Side-chain recognition between an antibody Fv and a histidine kinase domain

The target is the dimerization/phospho-acceptor domain of a histidine kinase from Gammaproteobacteria, and the binder is an antibody Fv. All the structures and effects on binding described here come from computation rather than experiment.

Target sequence: KLNPNTTRELTPLVSNLNRLVRSERERYDKYPTTLTDLTHSLKTPLAVMQSTLRSLRGENISVDEAEPVMLEQISRISQQIGYYLHRASMRSG

Starting design: VH: EVQLVQSGGDLVQPGGSLRLSCAVSGFTISDYYMTWVRQAPGRGLEWVSLIRRSGTTYYADSVKGRFTISRDNSKNTLYLQMNSLRVEDTAVYYCARAELTGMASYALDYWGQGTLVTVSS VL: DIQMTQSPSALSASVGDRVTITCQASQDLVKTVNWYQQKPGKAPKLLIYDADKLQTGVPSRFSGGGSGTDFTFTISSLQPEDIATYYCHQGLYLPWTFGQGTKVELK

Folding the sequences together gives this model.
Amino acid sequence: KLNPNTTRELTPLVSNLNRLVRSERERYDKYPTTLTDLTHSLKTPLAVMQSTLRSLRGENISVDEAEPVMLEQISRISQQIGYYLHRASMRSG
Amino acid sequence: EVQLVQSGGDLVQPGGSLRLSCAVSGFTISDYYMTWVRQAPGRGLEWVSLIRRSGTTYYADSVKGRFTISRDNSKNTLYLQMNSLRVEDTAVYYCARAELTGMASYALDYWGQGTLVTVSS
Amino acid sequence: DIQMTQSPSALSASVGDRVTITCQASQDLVKTVNWYQQKPGKAPKLLIYDADKLQTGVPSRFSGGGSGTDFTFTISSLQPEDIATYYCHQGLYLPWTFGQGTKVELK
């Protein structure tokens, strides 16, 4: 962070540098929040996949019962990842 | 309307045999896992046996080799054949439907009214 | 075999009280715990499945929560018709196992 007591011709540069540093900090704060949202949205489908595999391992359900559950959760995860990647890119619709 | 109507409970001596019945209306029993759960007097619930849609059967260790779960799809009726009965088998026996949940486990969503089996000399 | 340990074994509460029952599993069940209500002389009735999902026709004062090994069952405002014994249950691994039950009585 540059000292604003710098010479007159450097004052606009110092101001612009401080503005750029501030903007970068705001982006960093936003990215951790977005990642937290994605992590929470993935917990449920992963929990379903986890319990499904344990149920199959213990012979509580059959492969025919487990496969559609697993495929549905893979599809949900793909959709959620796609949604959050779109938000992060800020693509126009 | 779903109903599970039980019959066949009795007083028997140790070593005896008994067959419990669970007549079902409102759904086809071969489309679901069906199960037996028992409750000794003043005690909690204990899972006894399961028949899968395929007809594959499973038993608690305490009854394995002595009890047989079966069904007659033409009568829509579930059975539990109990052989070599012991005093510790004394309980109210419930039949129940096992419904597959969204977490790929089973919850027992419909139960019969229960039938008492007493094993004493 | 998975052990399901309920706490407390019994409780007394007044109409309108919030009642909480806990169930601890001996291993991780993710969210695969069910709760049943059993009134004296009657068969058990499914209230909650998959830890927090309300069975059709069950009043909204009943709720559940938790994951992993620690699960809770709550009656937000106890009614006289809620006097019963409550059981947690896991249907993920054979043999399916139940908690020992919690008897809820009126003061």

Residues are numbered sequentially along each chain, without an antibody numbering scheme. Binder residues are marked VH or VL, and unmarked residues belong to the target.

The starting design sits across a helix, the loop from Glu59 to Ser62, and the beginning of the next helix. On the first helix, VH Met103 packs against Ala47, Val48 and Ser51, and VH Ala104 against Thr52. VL Val30, VL Leu92 and VL Tyr93 cover the adjoining surface, and VL Asp28 forms a salt bridge with Arg54. In the loop, Asn60 hydrogen-bonds to VL Trp96 and to the backbones of VL Gly91 and VL Leu92, while VH Tyr106 rests on Asn60 and Ile61. VH Tyr33 hydrogen-bonds to the Asn60 backbone and to Glu65, which also pairs with VH Arg53.

Each mutant is compared with the parent sequence, meaning the best design up to that point.

1. VL Gly91Asn, in CDR-L3, is predicted to diminish binding. The glycine hydrogen-bonds to Asn60 through its backbone, and the mutant yields no reliable model of the complex. Asparagine retains the same backbone groups, so the likely difficulty is its added bulk or its narrower range of backbone conformations. The parent sequence is kept.

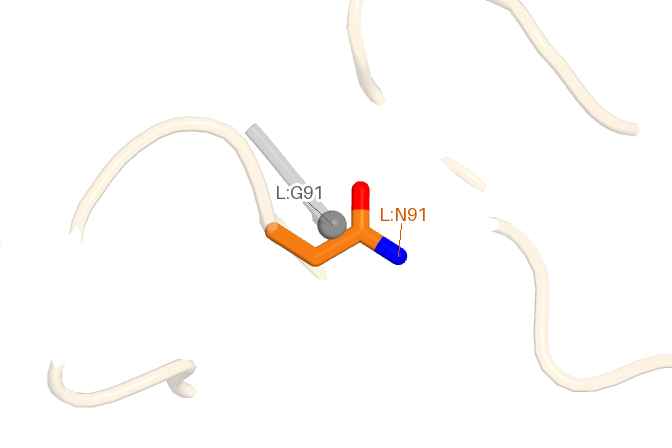
VL Gly91Asn, with no target residue near enough to draw; in all close-ups the old side chain is gray, the new one orange and target residues blue. Dashes in these pictures mark polar contacts in a single prediction; the discussion ignores those that don't recur across predictions.

2. The VL Leu92Phe mutant is predicted to bind more weakly. Leucine lies against Ser51 and Ser55 while its backbone bonds to Asn60, linking the target's helix and loop. The mutant cannot be placed with confidence, but a rigid ring may fit poorly against these small helical residues. Leucine stays.

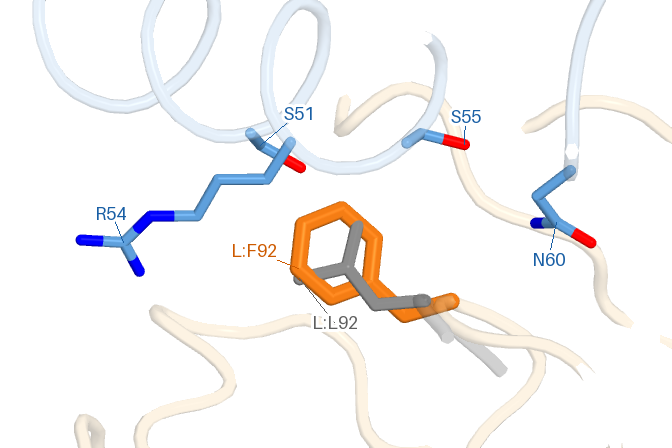
VL Leu92Phe with target Ser51, Arg54, Ser55 and Asn60.

3. VL Leu92Val is also expected to hurt binding. Valine is shorter and branches next to the backbone, so it may fall short of Ser51 and Ser55, although the pose is too uncertain to show this. With both a larger and a smaller hydrophobic residue disfavored, the position appears to select for shape, and leucine is retained.

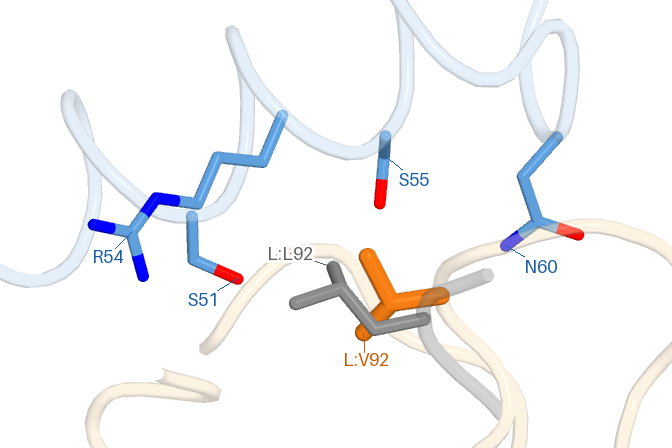
VL Leu92Val with target Ser51, Arg54, Ser55 and Asn60.

4. Together, VH Leu100Ile and VL Leu94Ala are predicted to leave binding about the same. Both leucines are marginal in this parent sequence: the first grazes Ile61, and the second Glu59 and Asn60. There may be little to lose, though no dependable pose is available to confirm it. Neither substitution is carried forward.

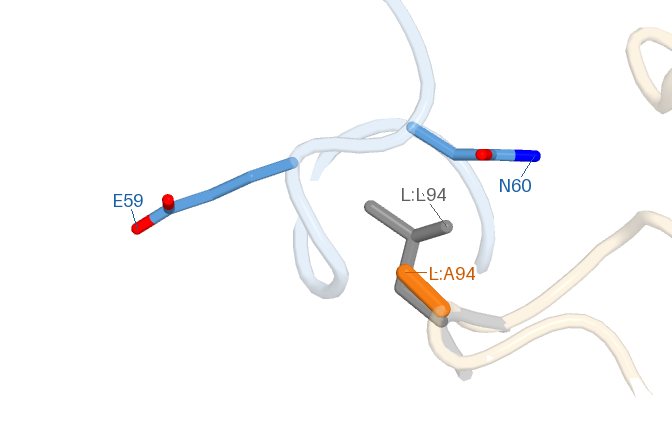
VL Leu94Ala with target Glu59 and Asn60.

5. The combination of VH Met103Phe, VH Tyr106Glu and VL Tyr93Phe is computed to be unfavorable. It alters three packing residues, which cover the Ala47–Ser51 patch, the Asn60–Ile61 pair and Arg54 respectively. Glutamate brings a negative charge toward a loop flanked by Glu59 and Glu65, a possible liability. The new contacts are uncertain and the cost cannot be assigned to one substitution, so all three are dropped.

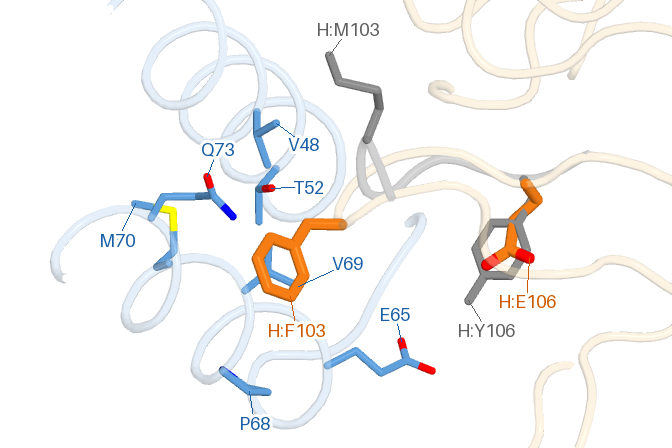
VH Met103Phe and VH Tyr106Glu laid onto the parent sequence's pose, with target residues including Val48, Thr52 and Glu65.

6. With VL Thr32Ile, in CDR-L1, the Fv is predicted to bind worse. Threonine makes only a glancing contact with Ser51, and the mutant has no trustworthy pose. Losing a hydroxyl or adding bulk at the rim could matter, but so slight a contact does not explain the result. Threonine remains.

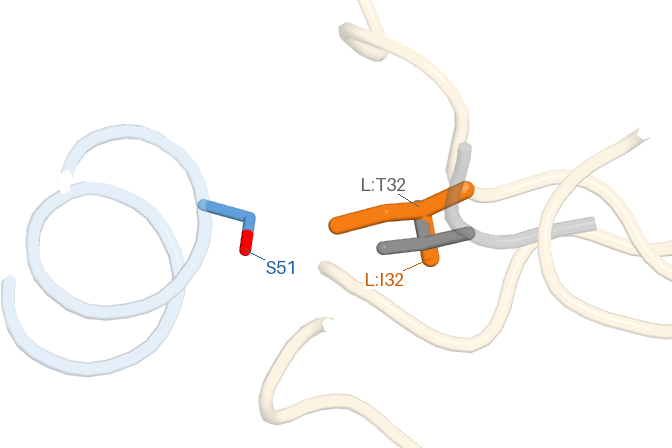
VL Thr32Ile beside target Ser51.

7. VH Tyr58Phe, in CDR-H2, is predicted to boost binding. The ring only brushes Glu59, both before and after, so the contacts offer no clear explanation. One possibility is that the hydroxyl costs some desolvation without finding a partner on the target. This mutant becomes the parent sequence.

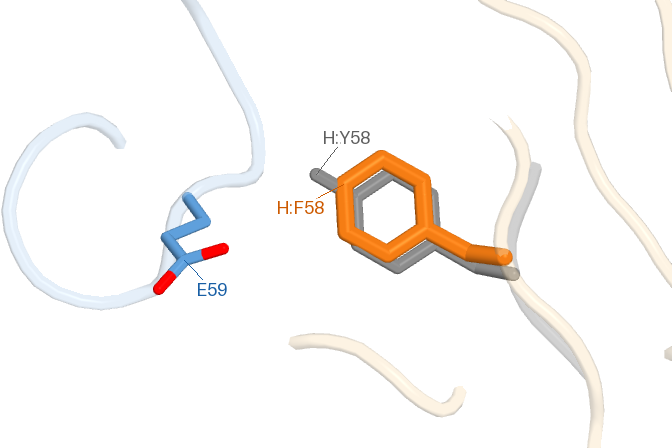
VH Tyr58Phe beside target Glu59.

8. VH Arg53Lys is computed to be roughly neutral. Arginine both packs on Glu65 and forms a salt bridge with it, whereas lysine keeps only the salt bridge. The extra packing of arginine therefore seems to contribute little. The parent sequence is unchanged.

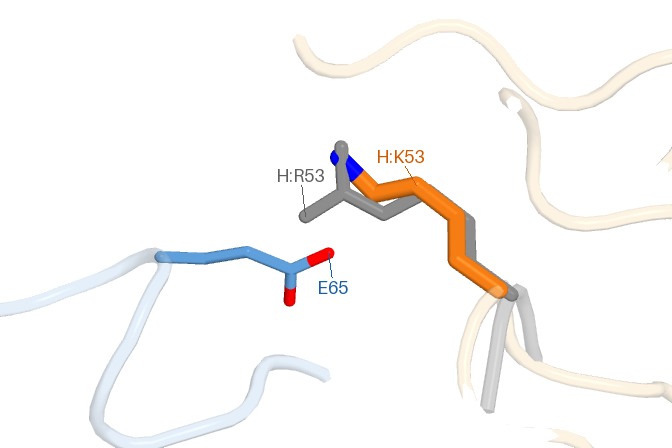
VH Arg53Lys with target Glu65.

9. Predicted binding hardly moves with VH Leu100Val, in CDR-H3. The shorter side chain gives up a faint contact with Ile61, and VH Arg53 stops packing on Glu65. As with the earlier isoleucine, this suggests that the parent sequence tolerates other aliphatic residues here. With nothing gained, leucine is kept.

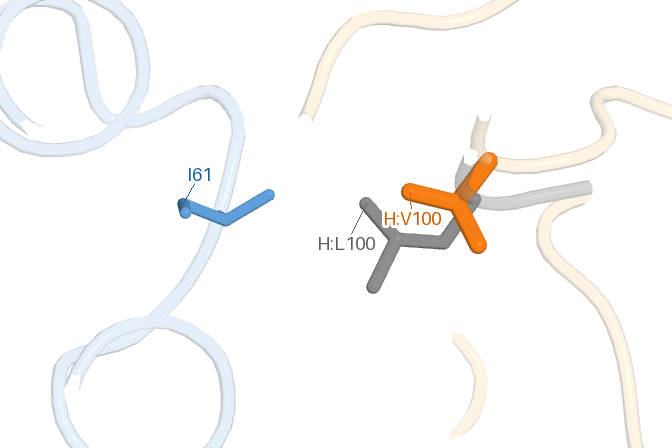
VH Leu100Val beside target Ile61.

10. VH Arg52Val is predicted to diminish binding sharply. In the parent sequence, this CDR-H2 arginine hydrogen-bonds to the backbone of Glu59 and Ile61. A guanidinium group can donate to several carbonyl oxygens at once, and valine has neither the donors nor the reach. The mutant gives no credible pose, but the large effect of a single substitution suggests that the arginine anchors the target loop. It is retained.

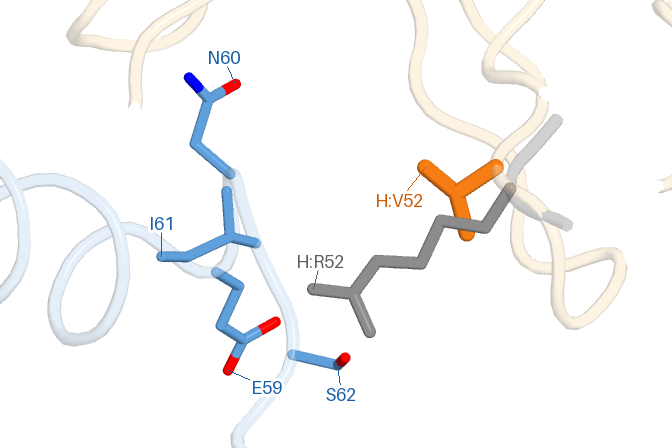
VH Arg52Val with target Glu59, Asn60, Ile61 and Ser62.

11. A mutant carrying VH Arg53Asn and VH Met103Tyr is predicted to bind more tightly. Asparagine gives up the salt bridge and scarcely reaches Glu65. Tyrosine preserves methionine's packing on Ala47, Val48 and Ser51 and its backbone hydrogen bond to Ser51. Elsewhere, VH Phe58 settles against Glu59, while VL Trp96 loses its packing on Asn60. A broad ring may cover the small helical side chains well, but neither substitution is tested alone. The salt bridge, at least, appears dispensable in this setting. Both enter the parent sequence.

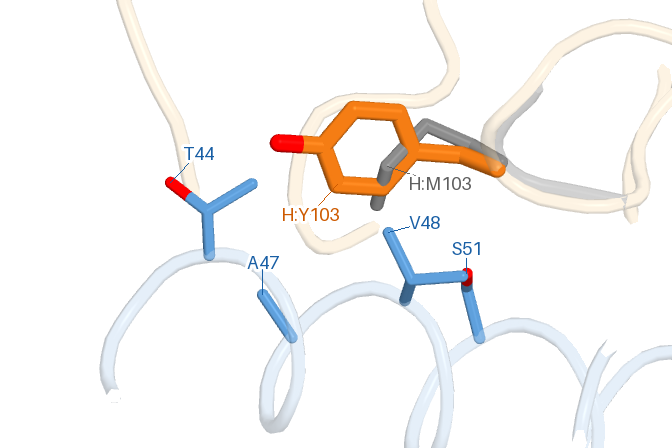
VH Met103Tyr with target Thr44, Ala47, Val48 and Ser51.

12. Three substitutions in CDR-H3, VH Glu99Lys, VH Gly102Glu and VH Tyr106Asn, are together expected to help binding. VH position 99 has no steady target contact with either charge. VH Glu102 packs on Val48, presumably through its methylene groups, where glycine hardly touched. VH Asn106 trades packing on Asn60 and Ile61 for a hydrogen bond to Asn60.

The surroundings adjust as well. VH Tyr33 regains a bond to the Asn60 backbone, the VH Ala104 backbone bonds to Asn60, and VH Arg52 packs on Ile61. Lost are the packing of VH Phe58 on Glu59 and the backbone bonds from VL Asp28 to Arg54 and from VL Leu92 to Asn60. A better polar fit around Asn60 is a plausible source of the gain, but the credit belongs to the set. All three are carried forward.

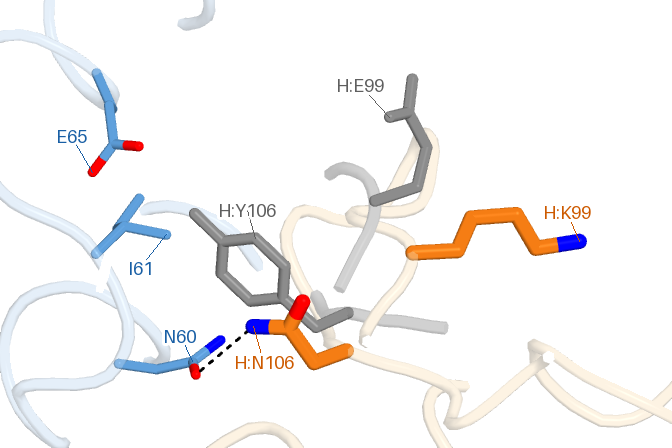
VH Tyr106Asn and VH Glu99Lys with target Asn60, Ile61 and Glu65.

13. VH Tyr103Glu, VL Gly91Pro and VL Tyr93Arg are jointly computed to be strongly unfavorable. No pose is convincing, but each has a conceivable cost. Glutamate puts a charge on the largely nonpolar Ala47–Val48 patch, and proline constrains a backbone that bonds to Asn60. Arginine replaces a tyrosine that now hydrogen-bonds to Arg54 and packs on Arg54 and Gly58, bringing like charges together. Their shares cannot be separated, and the parent sequence stands.

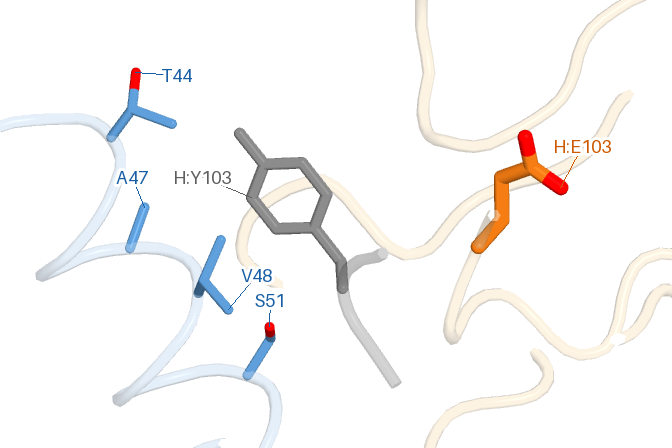
VH Tyr103Glu laid onto the parent sequence's pose, with target Thr44, Ala47, Val48 and Ser51.

14. The mutant with VH Leu100Phe, VH Ser105Asn and VL Gly91Tyr is predicted to bind far worse. By now VH Leu100 packs on Ile61, while VH Ser105 skims Asn60 and the VL Gly91 backbone bonds to it. All three replacements are larger, so crowding around the target loop is a reasonable inference, though there is no reliable model to check it against. None is adopted.

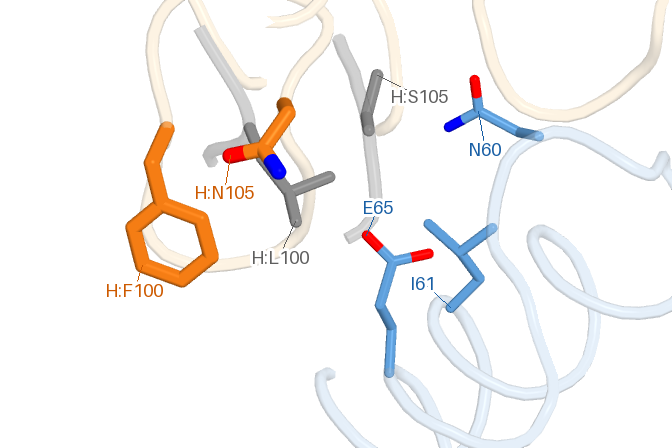
VH Leu100Phe and VH Ser105Asn laid onto the parent sequence's pose, with target Asn60, Ile61 and Glu65.

15. Combining VH Tyr33Phe, VH Phe58Trp and VL Tyr93Phe is expected to hurt binding severely. Without its hydroxyl, VH residue 33 loses hydrogen bonds to the Asn60 backbone and Glu65 and barely meets either residue. VL Phe93 still packs on Arg54 and Gly58 but no longer hydrogen-bonds to Arg54. VH Trp58 only grazes Glu59, as phenylalanine did. VH Arg52 also loses its bond to the Ile61 backbone and its packing on Ser62. The missing hydrogen bonds are the likeliest cause, although no substitution is isolated. The parent sequence is kept.

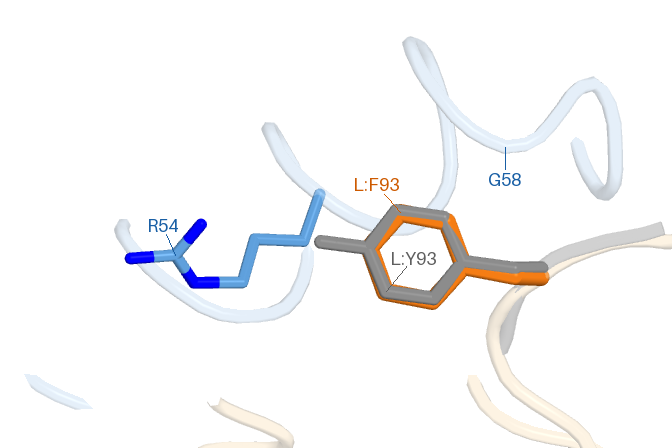
VL Tyr93Phe with target Arg54 and Gly58.

16. For VH Ser54Asp, in CDR-H2, the prediction is much weaker binding. Neither residue makes a steady contact with the target, yet the Fv adopts a different pose. Direct contacts do not account for this. The new charge might disturb the loop carrying VH Arg52 or be repelled by the acidic target surface. Serine stays.

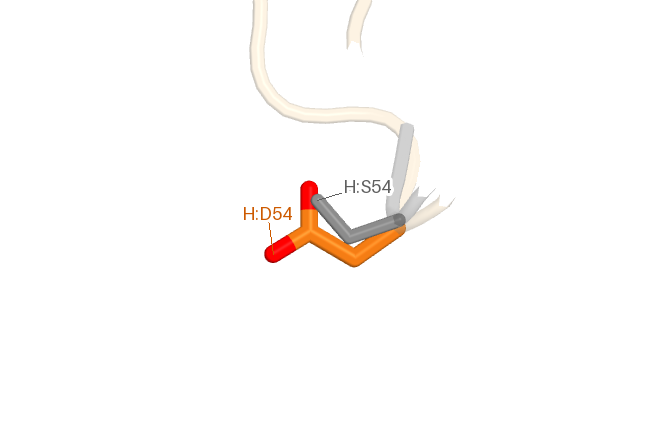
VH Ser54Asp, with the parent sequence laid onto the mutant's pose and no target residue near enough to draw.

17. VH Asn106Gln is predicted to diminish binding. The amide is retained, but one more methylene group separates it from the backbone. The hydrogen bond to Asn60 gives way to slight contacts with Asn60 and Ile61, and VL Leu94 stops packing on Asn60. The bond seems to depend on exact reach, and asparagine is retained.

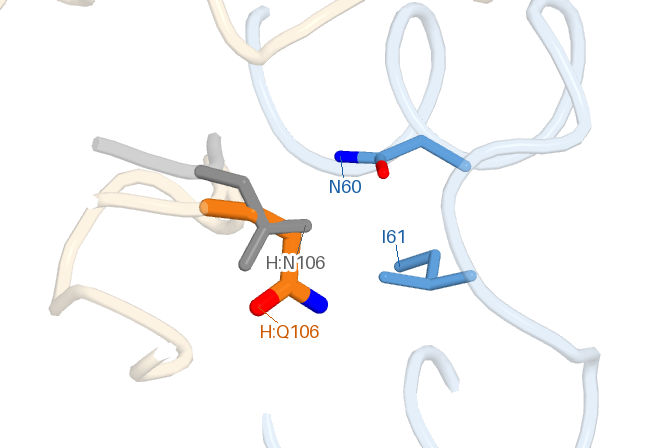
VH Asn106Gln with target Asn60 and Ile61.

18. With VH Phe58Tyr, VH Tyr103Phe and VL Tyr93Phe, the Fv is predicted to bind far more weakly. The first reverses a favorable substitution near Glu59, the second removes the hydroxyl from the ring over Ala47, Val48 and Ser51, and the third removes the hydroxyl that bonds to Arg54. The pose is unresolved. Every mutant with phenylalanine at VH 103 or VL 93 fares worse, but always alongside other substitutions. The parent sequence is unchanged.

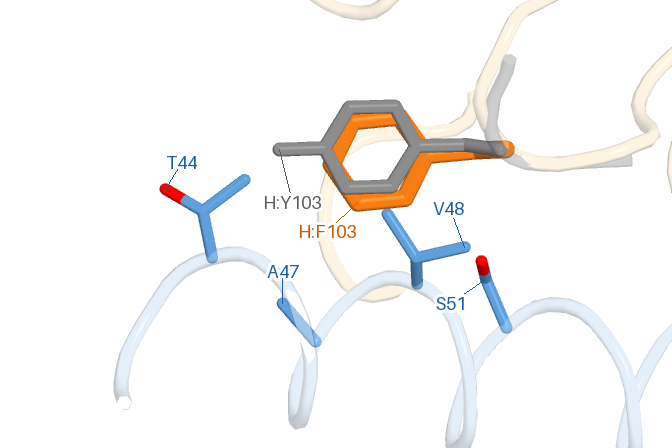
VH Tyr103Phe laid onto the parent sequence's pose, with target Thr44, Ala47, Val48 and Ser51.

The best design overall is mutant 12, which carries VH Arg53Asn, Tyr58Phe, Glu99Lys, Gly102Glu, Met103Tyr and Tyr106Asn, with VL unaltered. It is predicted to bind far better than the starting design, and its modelled interface is of moderate confidence.

Final design: VH: EVQLVQSGGDLVQPGGSLRLSCAVSGFTISDYYMTWVRQAPGRGLEWVSLIRNSGTTFYADSVKGRFTISRDNSKNTLYLQMNSLRVEDTAVYYCARAKLTEYASNALDYWGQGTLVTVSS VL: DIQMTQSPSALSASVGDRVTITCQASQDLVKTVNWYQQKPGKAPKLLIYDADKLQTGVPSRFSGGGSGTDFTFTISSLQPEDIATYYCHQGLYLPWTFGQGTKVELK

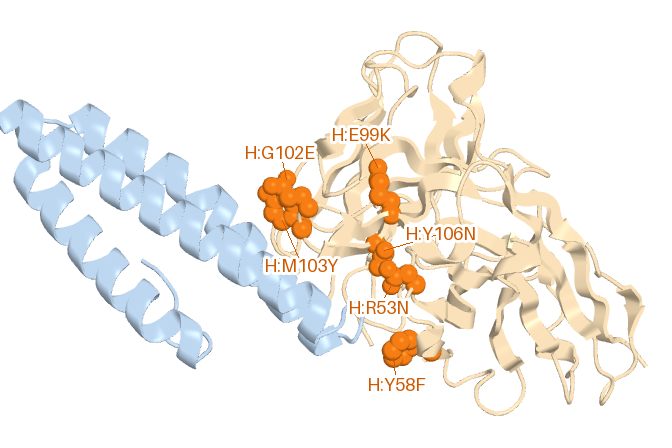
The final complex, with the target pale blue, the binder pale orange and the side chains that differ from the start as orange spheres.

On the target loop, the predictions favor precisely placed hydrogen bonds. VH Arg52 supplies long-reaching donors to the backbone of Glu59 and Ile61, and the VH Tyr33 hydroxyl bridges the Asn60 backbone and Glu65. Asn60 is further held by the short amide of VH Asn106, by VL Trp96, and by the backbones of VH Ala104 and VL Gly91. Nearby, an aliphatic residue suits VH 100, phenylalanine is preferred to tyrosine at VH 58, and VH 53 need not form a salt bridge.

On the helix, they favor close-fitting cover. VH Tyr103 lies over Ala47, Val48 and Ser51, with VH Glu102 against Val48, both favored as part of combined substitutions. VL Val30 and VL Leu92 pack alongside, and VL Asp28 and VL Tyr93 give Arg54 a countercharge and a hydroxyl-bearing ring.

The predictions argue against replacing VH Arg52 with a short hydrophobic residue, placing aspartate at VH 54, lengthening VH Asn106, adding a side chain at VL Gly91, resizing VL Leu92 or putting isoleucine at VL 32. Less directly, they also disfavor removing the hydroxyls of VH Tyr33, VH Tyr103 and VL Tyr93.